Researcher: The target is the CS domain of uncharacterized protein OsI_027940 from Oryza sativa subsp. indica: SRHPEVKWAQRIDKVYITVQLADAKDAKVNLEPEGVFSFSATAGTDGNLYESKLELNDKVNVEESKISVGVRSIFCIVEKAEAKWWKKLV

The starting antibody Fv, numbered sequentially along its heavy (HC) and light (LC) chains, is: VH: EVQLVQSGAEVKKPGSSVKVSCKASGYTFTDHYMHWVRQAPGQGLEWIGEIYPEDGVTKYNQKFKDRATLTVDKSTSTAYMELSSLRSEDTAVYYCARDSDPFYEVPLGVWGQGTLVTVSS VL: DIQMTQSPSSVSASVGDRVTITCKASQSVYERLAWYQQKPGKSPKLLIYKVLNLQSGVPSRFSDSGSGTDFTLTISSLQPEDFATYFCQQIQSFPLTFGGGTKVEIK

The predicted pose of the binder on its target:
Amino acid sequence: SRHPEVKWAQRIDKVYITVQLADAKDAKVNLEPEGVFSFSATAGTDGNLYESKLELNDKVNVEESKISVGVRSIFCIVEKAEAKWWKKLV
Amino acid sequence: EVQLVQSGAEVKKPGSSVKVSCKASGYTFTDHYMHWVRQAPGQGLEWIGEIYPEDGVTKYNQKFKDRATLTVDKSTSTAYMELSSLRSEDTAVYYCARDSDPFYEVPLGVWGQGTLVTVSS
Amino acid sequence: DIQMTQSPSSVSASVGDRVTITCKASQSVYERLAWYQQKPGKSPKLLIYKVLNLQSGVPSRFSDSGSGTDFTLTISSLQPEDFATYFCQQIQSFPLTFGGGTKVEIK
Repeated sequence: SRHPEVKWAQRIDKVYITVQLADAKDAKVNLEPEGVFSFSATAGTDGNLYESKLELNDKVNVEESKISVGVRSIFCIVEKAEAKWWKKLV
Repeated sequence: EVQLVQSGAEVKKPGSSVKVSCKASGYTFTDHYMHWVRQAPGQGLEWIGEIYPEDGVTKYNQKFKDRATLTVDKSTSTAYMELSSLRSEDTAVYYCARDSDPFYEVPLGVWGQGTLVTVSS
Repeated sequence: DIQMTQSPSSVSASVGDRVTITCKASQSVYERLAWYQQKPGKSPKLLIYKVLNLQSGVPSRFSDSGSGTDFTLTISSLQPEDFATYFCQQIQSFPLTFGGGTKVEIK
């Protein structure tokens, strides 16, 4: 499988994750409270499989997190379990 | 040009409520957090809270949690701050302020002109 | 809550003077601090954030330094338009908190 480019940013209480994959089909995004972010989709004219698994810096609040699959990217607003700055994404 | 234009000054009696508006223009309203900050006469600045207009999710300074309500109207690009059970110590200039770039943690780069709220008997 | 303590509360200075304002946090804010200028009757204006990141349009005579708990704002050569009140703000944790302000006055 292929690994799409992932961009991220944060606030005190949230992490924003952007999976740079246009026209994703059959996208599956999973977020576990221990901070495991996983993604799979097919994209491109050849229908290649794209996957990513990130063990995030800390625990998250899955119920308060939001995932949006758009034309140009997949955008996730991940709520941190504790409102503090992370030194790194993973 | 990015602008935040606030509603006019208000004079209120103790126990009543006030709702201050903040009309935004010159940018995509839902892309930035809106904060509310107050300043009592001759005093420093006090953060009341923030709201993300896209989803309406708020965070409050606990000092104001039971009395302050932040809302937005996306159709008019307007943010509102309502403060209830007013006391004389709530007399202050109330500011709305937008973050400069929420993703790089750039703080309050755009401010409204302020709204004086006077609470007196 | 993180308490922000500014000193001095006021300073009298002349045009051309070097002015230094300090800000202390009650616990580490790392580099997550901002400085604002406020002139009488006006809204605060962002000057510097996260140490040495000057907001667009801010003159180079403004600089800051520090990390952790101790921060300094310096105006290298005071100009007439710099007479104002200056505030620090931590952006490390909720609630966001400001220092009490330092008024820079004409001597």

Modeller: Every structure and binding outcome here is predicted from a modelled interface, not measured.

Researcher: Is the HC P102Q/F103W/E105V variant a better binder than the start?

Modeller: No, they are predicted to be equally poor. These CDR-H3 changes remove a rigid proline, enlarge an aromatic ring and drop a negative charge. Neither design docks reliably, so there are no contacts to compare.

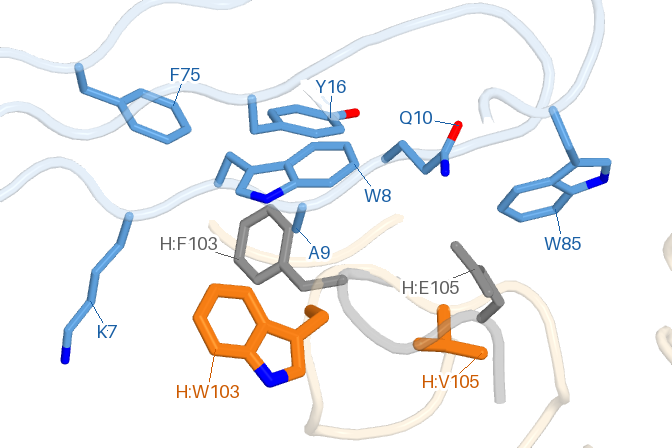
HC F103W/E105V near target residues including A9, Y16 and F75, with old side chains gray, new ones orange and the target blue. Each close-up shows one of several predicted models, with close polar atoms joined by dashes; the discussion ignores those that don't recur across predictions.

Researcher: Does HC F103W/E105W with LC F94K improve complementarity at the interface?

Modeller: No, predicted binding stays just as poor. Bulky tryptophans in CDR-H3 and a positive charge in CDR-L3 still leave the antibody without a dependable placement.

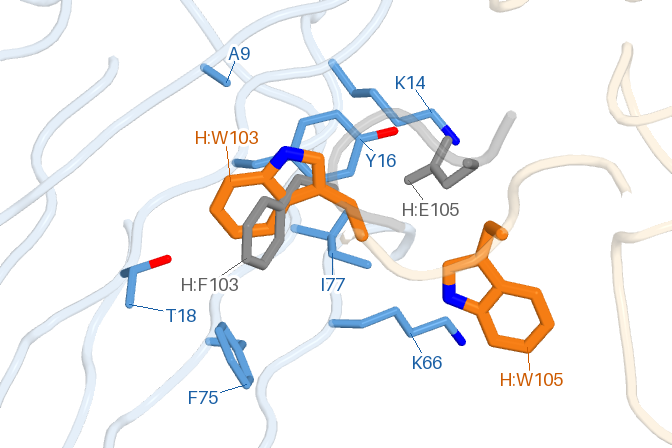
HC F103W/E105W near target A9, Y16 and F75, with the old binder overlaid on the new pose.

Researcher: Does HC E105G with LC R32N/F94Y make the binder weaker?

Modeller: No, it is predicted to be as poor as before. CDR-H3 trades an acid for flexible glycine, CDR-L1 loses a positive charge and CDR-L3 gains a hydroxyl, but the docking remains uncertain.

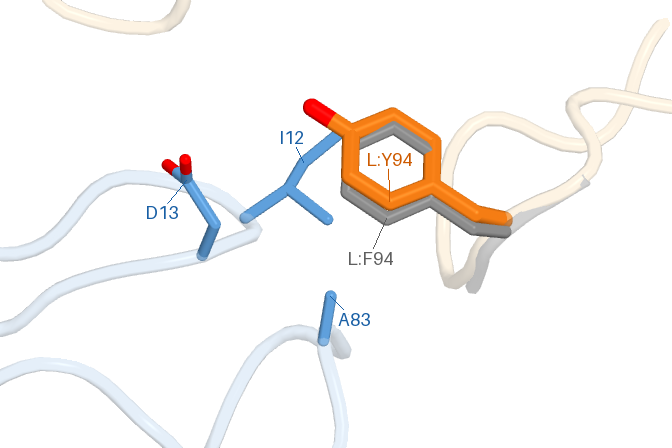
LC F94Y near target I12, D13 and A83, with the old binder overlaid on the new pose.

Researcher: Is HC E105D with LC I91D/F94L a stronger binder?

Modeller: No, it is expected to bind about as well. The CDR-H3 acid shortens, while CDR-L3 gains an acid and loses a ring. No trustworthy pose emerges, and the start remains the current lead.

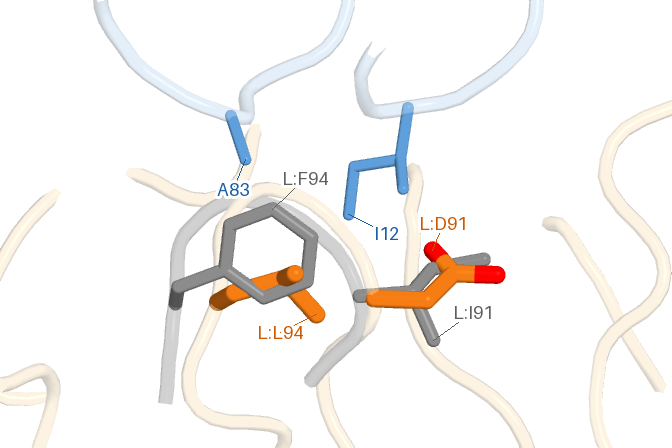
LC I91D/F94L near target I12 and A83, with the old binder overlaid on the new pose.

Researcher: Should LC Y30N bind worse than the current lead?

Modeller: No, it is predicted to bind better, and it becomes the current lead. Replacing this CDR-L1 tyrosine with a small polar amide yields a pose clear enough to interpret. LC N30 itself makes no consistent contact with the target, so its contacts do not explain the gain.

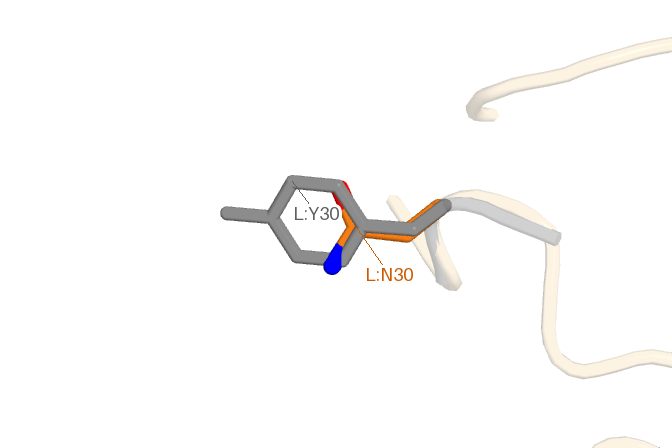
LC Y30N, with no target residue close enough to be drawn.

Researcher: Is HC Y33W with LC R32V/F94V a better binder than the current lead?

Modeller: No, it is predicted to be poorer. In the current lead, HC Y33 of CDR-H1 rests against target R11 and hydrogen-bonds to target Y16. LC R32 lies against target W85, and LC F94 covers target loop residues I12 and D13. The variant has no reliable pose. Tryptophan lacks the tyrosine hydroxyl and the valines have less reach, but any of these changes could be responsible.

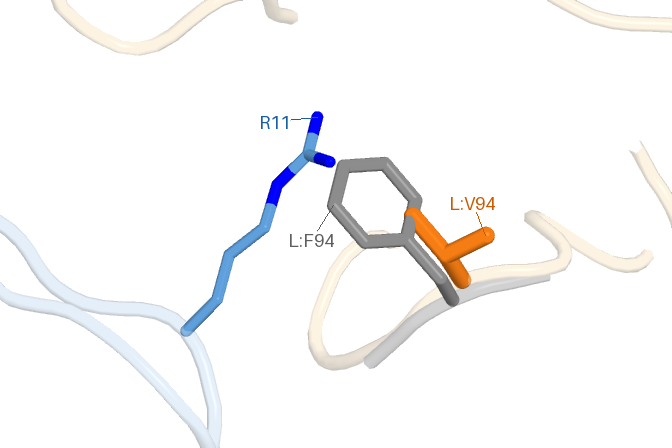
LC F94V near target R11, with the old binder overlaid on the new pose.

Researcher: Does HC D55L with LC L54Q/I91G improve the fit?

Modeller: No, predicted binding worsens, and the placement becomes uncertain. HC D55 in CDR-H2 forms a salt bridge with target K66, which leucine cannot make. LC I91 hydrogen-bonds through its backbone to target W85, and glycine might loosen that loop. LC L54 in CDR-L2 has no regular contact to lose. The effects cannot be separated.

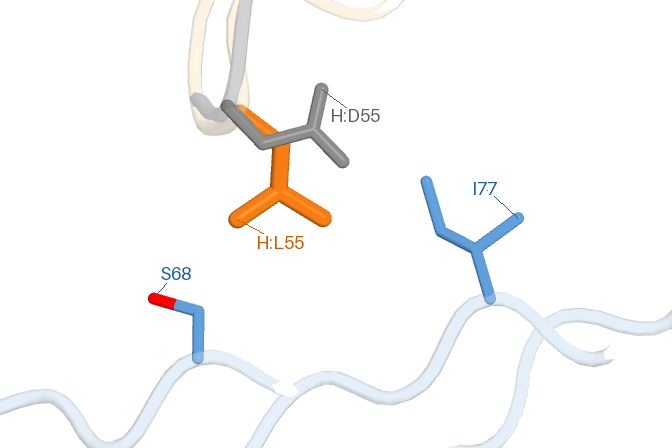
HC D55L near target S68 and I77, with the old binder overlaid on the new pose.

Researcher: Does HC F103L with LC I91L/Q92S weaken the binder?

Modeller: Yes, it is computed to be weaker. HC F103 sits against target A9, Y16 and F75, a largely hydrophobic patch, while the backbones of LC I91 and LC Q92 hydrogen-bond to target W85. The variant does not dock convincingly. Poorer packing or a shifted CDR-L3 backbone might account for that.

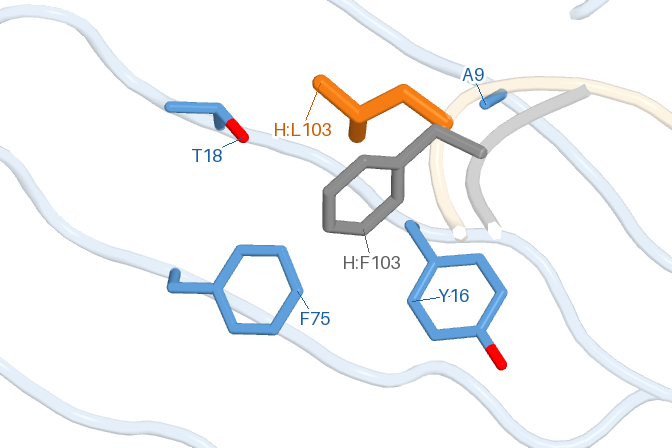
HC F103L near target A9, Y16, T18 and F75.

Researcher: Is the HC Y104M variant a stronger binder?

Modeller: No, it is predicted to bind about as well, so the current lead stays. This CDR-H3 tyrosine only grazes target A9 and Q10, suggesting that its ring contributes little. The variant's pose is too uncertain to say what methionine touches.

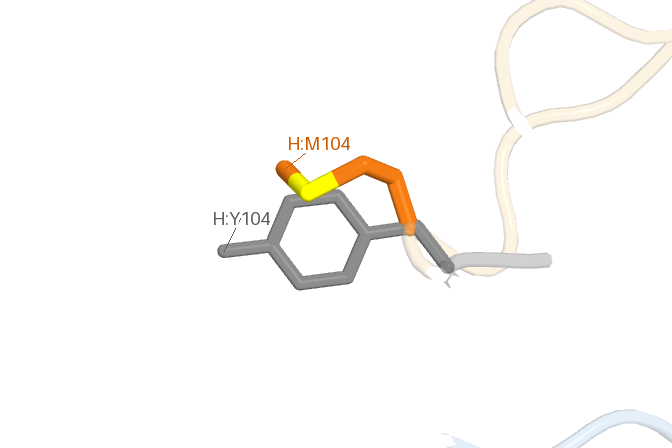
HC Y104M, with no target residue near enough to be shown.

Researcher: Should LC F94L alone bind worse than the current lead?

Modeller: Yes, the prediction is worse. The ring that lies against target I12 and D13 gives way to a smaller branched side chain, and the docking becomes unreliable. Leucine may be unable to replace that packing in this particular background.

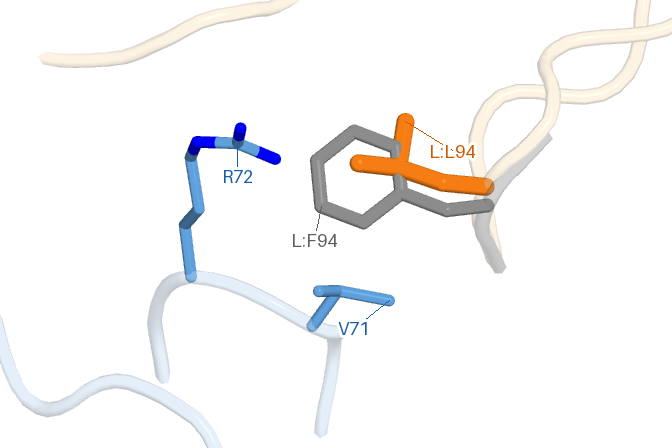
LC F94L near target V71 and R72, with the old binder overlaid on the new pose.

Researcher: Is HC D99Q/F103I/Y104M a better binder than the current lead?

Modeller: Yes, it is predicted to be slightly better, and these CDR-H3 changes are carried forward. HC Q99 hydrogen-bonds to target R11, where aspartate makes a salt bridge. HC I103 keeps the contacts with target A9, Y16 and F75, and adds packing and a backbone hydrogen bond to R11. HC M104 settles against target A9.

A closer fit along this target strand may offset the lost charge pair. HC Y104M alone is about neutral, and no single change can take the credit.

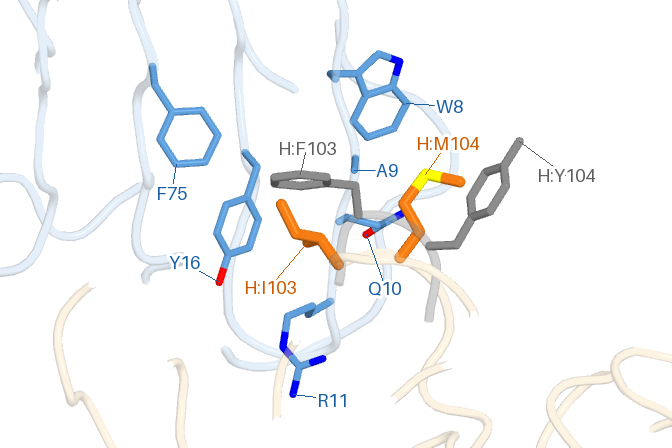
HC F103I/Y104M near target A9, Q10, R11, Y16 and F75.

Researcher: Does HC Y33F/M104S with LC S93N improve complementarity?

Modeller: No, predicted binding becomes far worse, with no dependable pose. In the current lead, HC Y33 both packs against and hydrogen-bonds to target R11 and Y16, and phenylalanine lacks its hydroxyl. Serine is much shorter than HC M104, which reaches target A9, while LC S93 only brushes target I12. The HC losses are plausible causes, though neither is isolated.

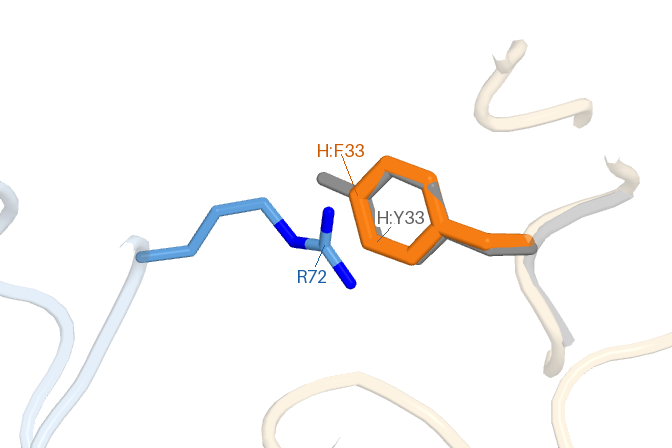
HC Y33F near target R72, with the old binder overlaid on the new pose.

Researcher: Does HC E105D/P107H with LC F94L make the binder weaker?

Modeller: No, it is predicted to be far stronger, and it becomes the current lead. Where LC F94 contacts target I12 and D13, leucine contacts I12 and A83, with a hydrogen bond between its backbone and that of A83. In CDR-H3, HC E105 skims target Q10 and W85, and aspartate skims only W85. HC position 107 has no consistent contact before or after.

Elsewhere, HC V106 now meets target I12, and HC K59 gains a salt bridge with target E79, although it also nears the like-charged target K14. HC Y33 loses its hydrogen bond to target Y16. The earlier backbone bonds from LC I91 and LC Q92 to target W85 go too, though LC Q92 engages W85 in other ways.

Since LC F94L alone is unfavorable in an earlier background, its effect seems to depend on context. The gain may come from a broader resettling of the interface.

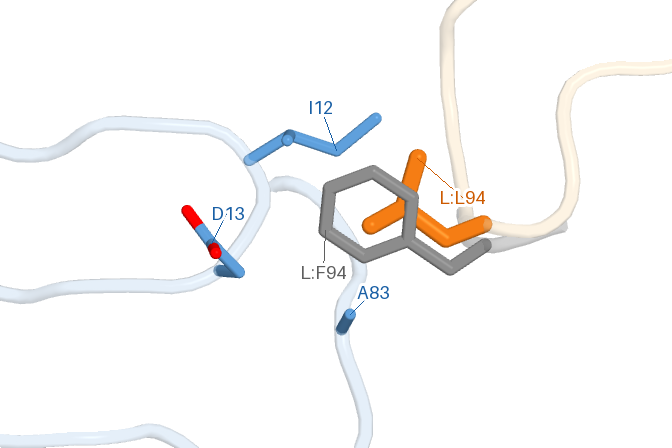
LC F94L near target I12, D13 and A83, with the old binder overlaid on the new pose.

Researcher: Is the HC I103Q variant a stronger binder?

Modeller: No, it is predicted to be far weaker. Glutamine keeps isoleucine's packing and backbone bond to target R11, and even adds a hydrogen bond there, but loses contact with target Y16. Target R11 also loses its packing with HC Y33 and its salt bridge with HC E50.

HC M104 gains contact with target Q10 and R11, LC I91 regains its bond to target W85, and HC K59 no longer crowds target K14, yet these do not compensate. A polar amide probably suits the Y16 ring poorly and disturbs the arrangement around R11.

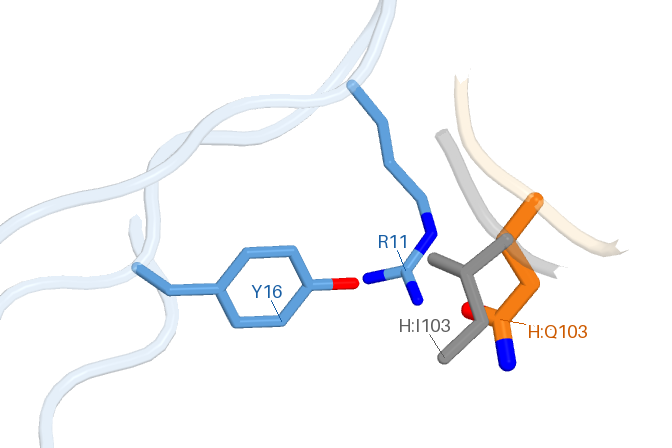
HC I103Q near target R11 and Y16.

Researcher: Should LC Q92Y bind worse than the current lead?

Modeller: No, it is expected to bind slightly better, and the change is kept. Glutamine lies against target W85 and hydrogen-bonds to its backbone through both side chain and backbone. Tyrosine gives up the side-chain bond, keeps the rest and also covers target K84. Its broad ring may suit the lysine's hydrocarbon stretch and the neighboring tryptophan. Meanwhile LC L94 gains contact with target D13, and LC N30 loses a contact it has acquired with target K87.

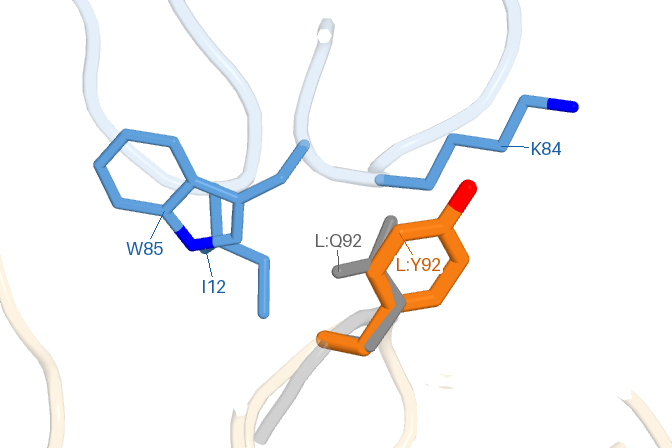
LC Q92Y near target I12, K84 and W85.

Researcher: Which design is best overall?

Modeller: The one carrying HC D99Q/F103I/Y104M/E105D/P107H and LC Y30N/Q92Y/F94L. It is predicted to bind far better than the start, with moderate confidence in its interface.

Its sequence is: VH: EVQLVQSGAEVKKPGSSVKVSCKASGYTFTDHYMHWVRQAPGQGLEWIGEIYPEDGVTKYNQKFKDRATLTVDKSTSTAYMELSSLRSEDTAVYYCARQSDPIMDVHLGVWGQGTLVTVSS VL: DIQMTQSPSSVSASVGDRVTITCKASQSVNERLAWYQQKPGKSPKLLIYKVLNLQSGVPSRFSDSGSGTDFTLTISSLQPEDFATYFCQQIYSLPLTFGGGTKVEIK

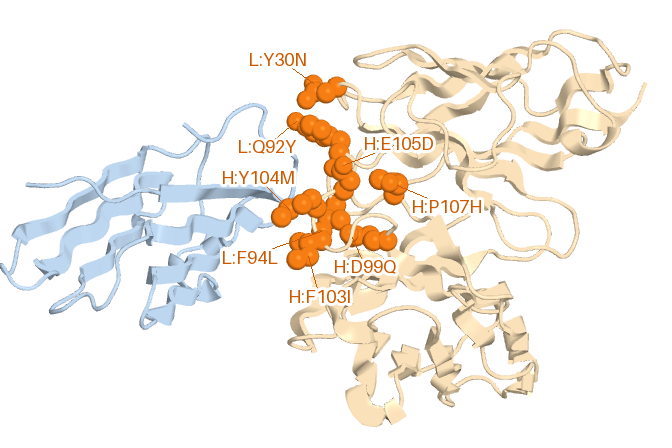
The whole final complex, with the target pale blue, the binder pale orange and side chains that differ from the start as orange spheres.

Researcher: What does this target want from a binder?

Modeller: The predictions favor surrounding target R11 with packing from HC Y33, a salt bridge from HC E50, and hydrogen bonds from HC Q99 and the HC I103 backbone. Nearby, they favor hydrophobic side chains: HC I103 on target Y16, HC M104 on target A9 and HC V106 on target I12. HC K59 pairs with target D13 and E79, though like charges remain close, between HC K59 and target K14 and between HC E50 and target D13.

Along the target loop from A83 to W85, they favor backbone hydrogen bonds from LC I91, Y92 and L94, supported by packing from LC R32 and S93. Tyrosine has a slight edge at LC 92, and asparagine beats tyrosine at LC 30 for unclear reasons. Leucine at LC 94 bridges target I12, D13 and A83, but is favored only alongside other changes.

The predictions argue most directly against glutamine at HC 103. Less certainly, because those changes come in groups, they argue against replacing HC Y33, removing the HC D55 acid, or shrinking HC M104 or the LC side chains around target W85.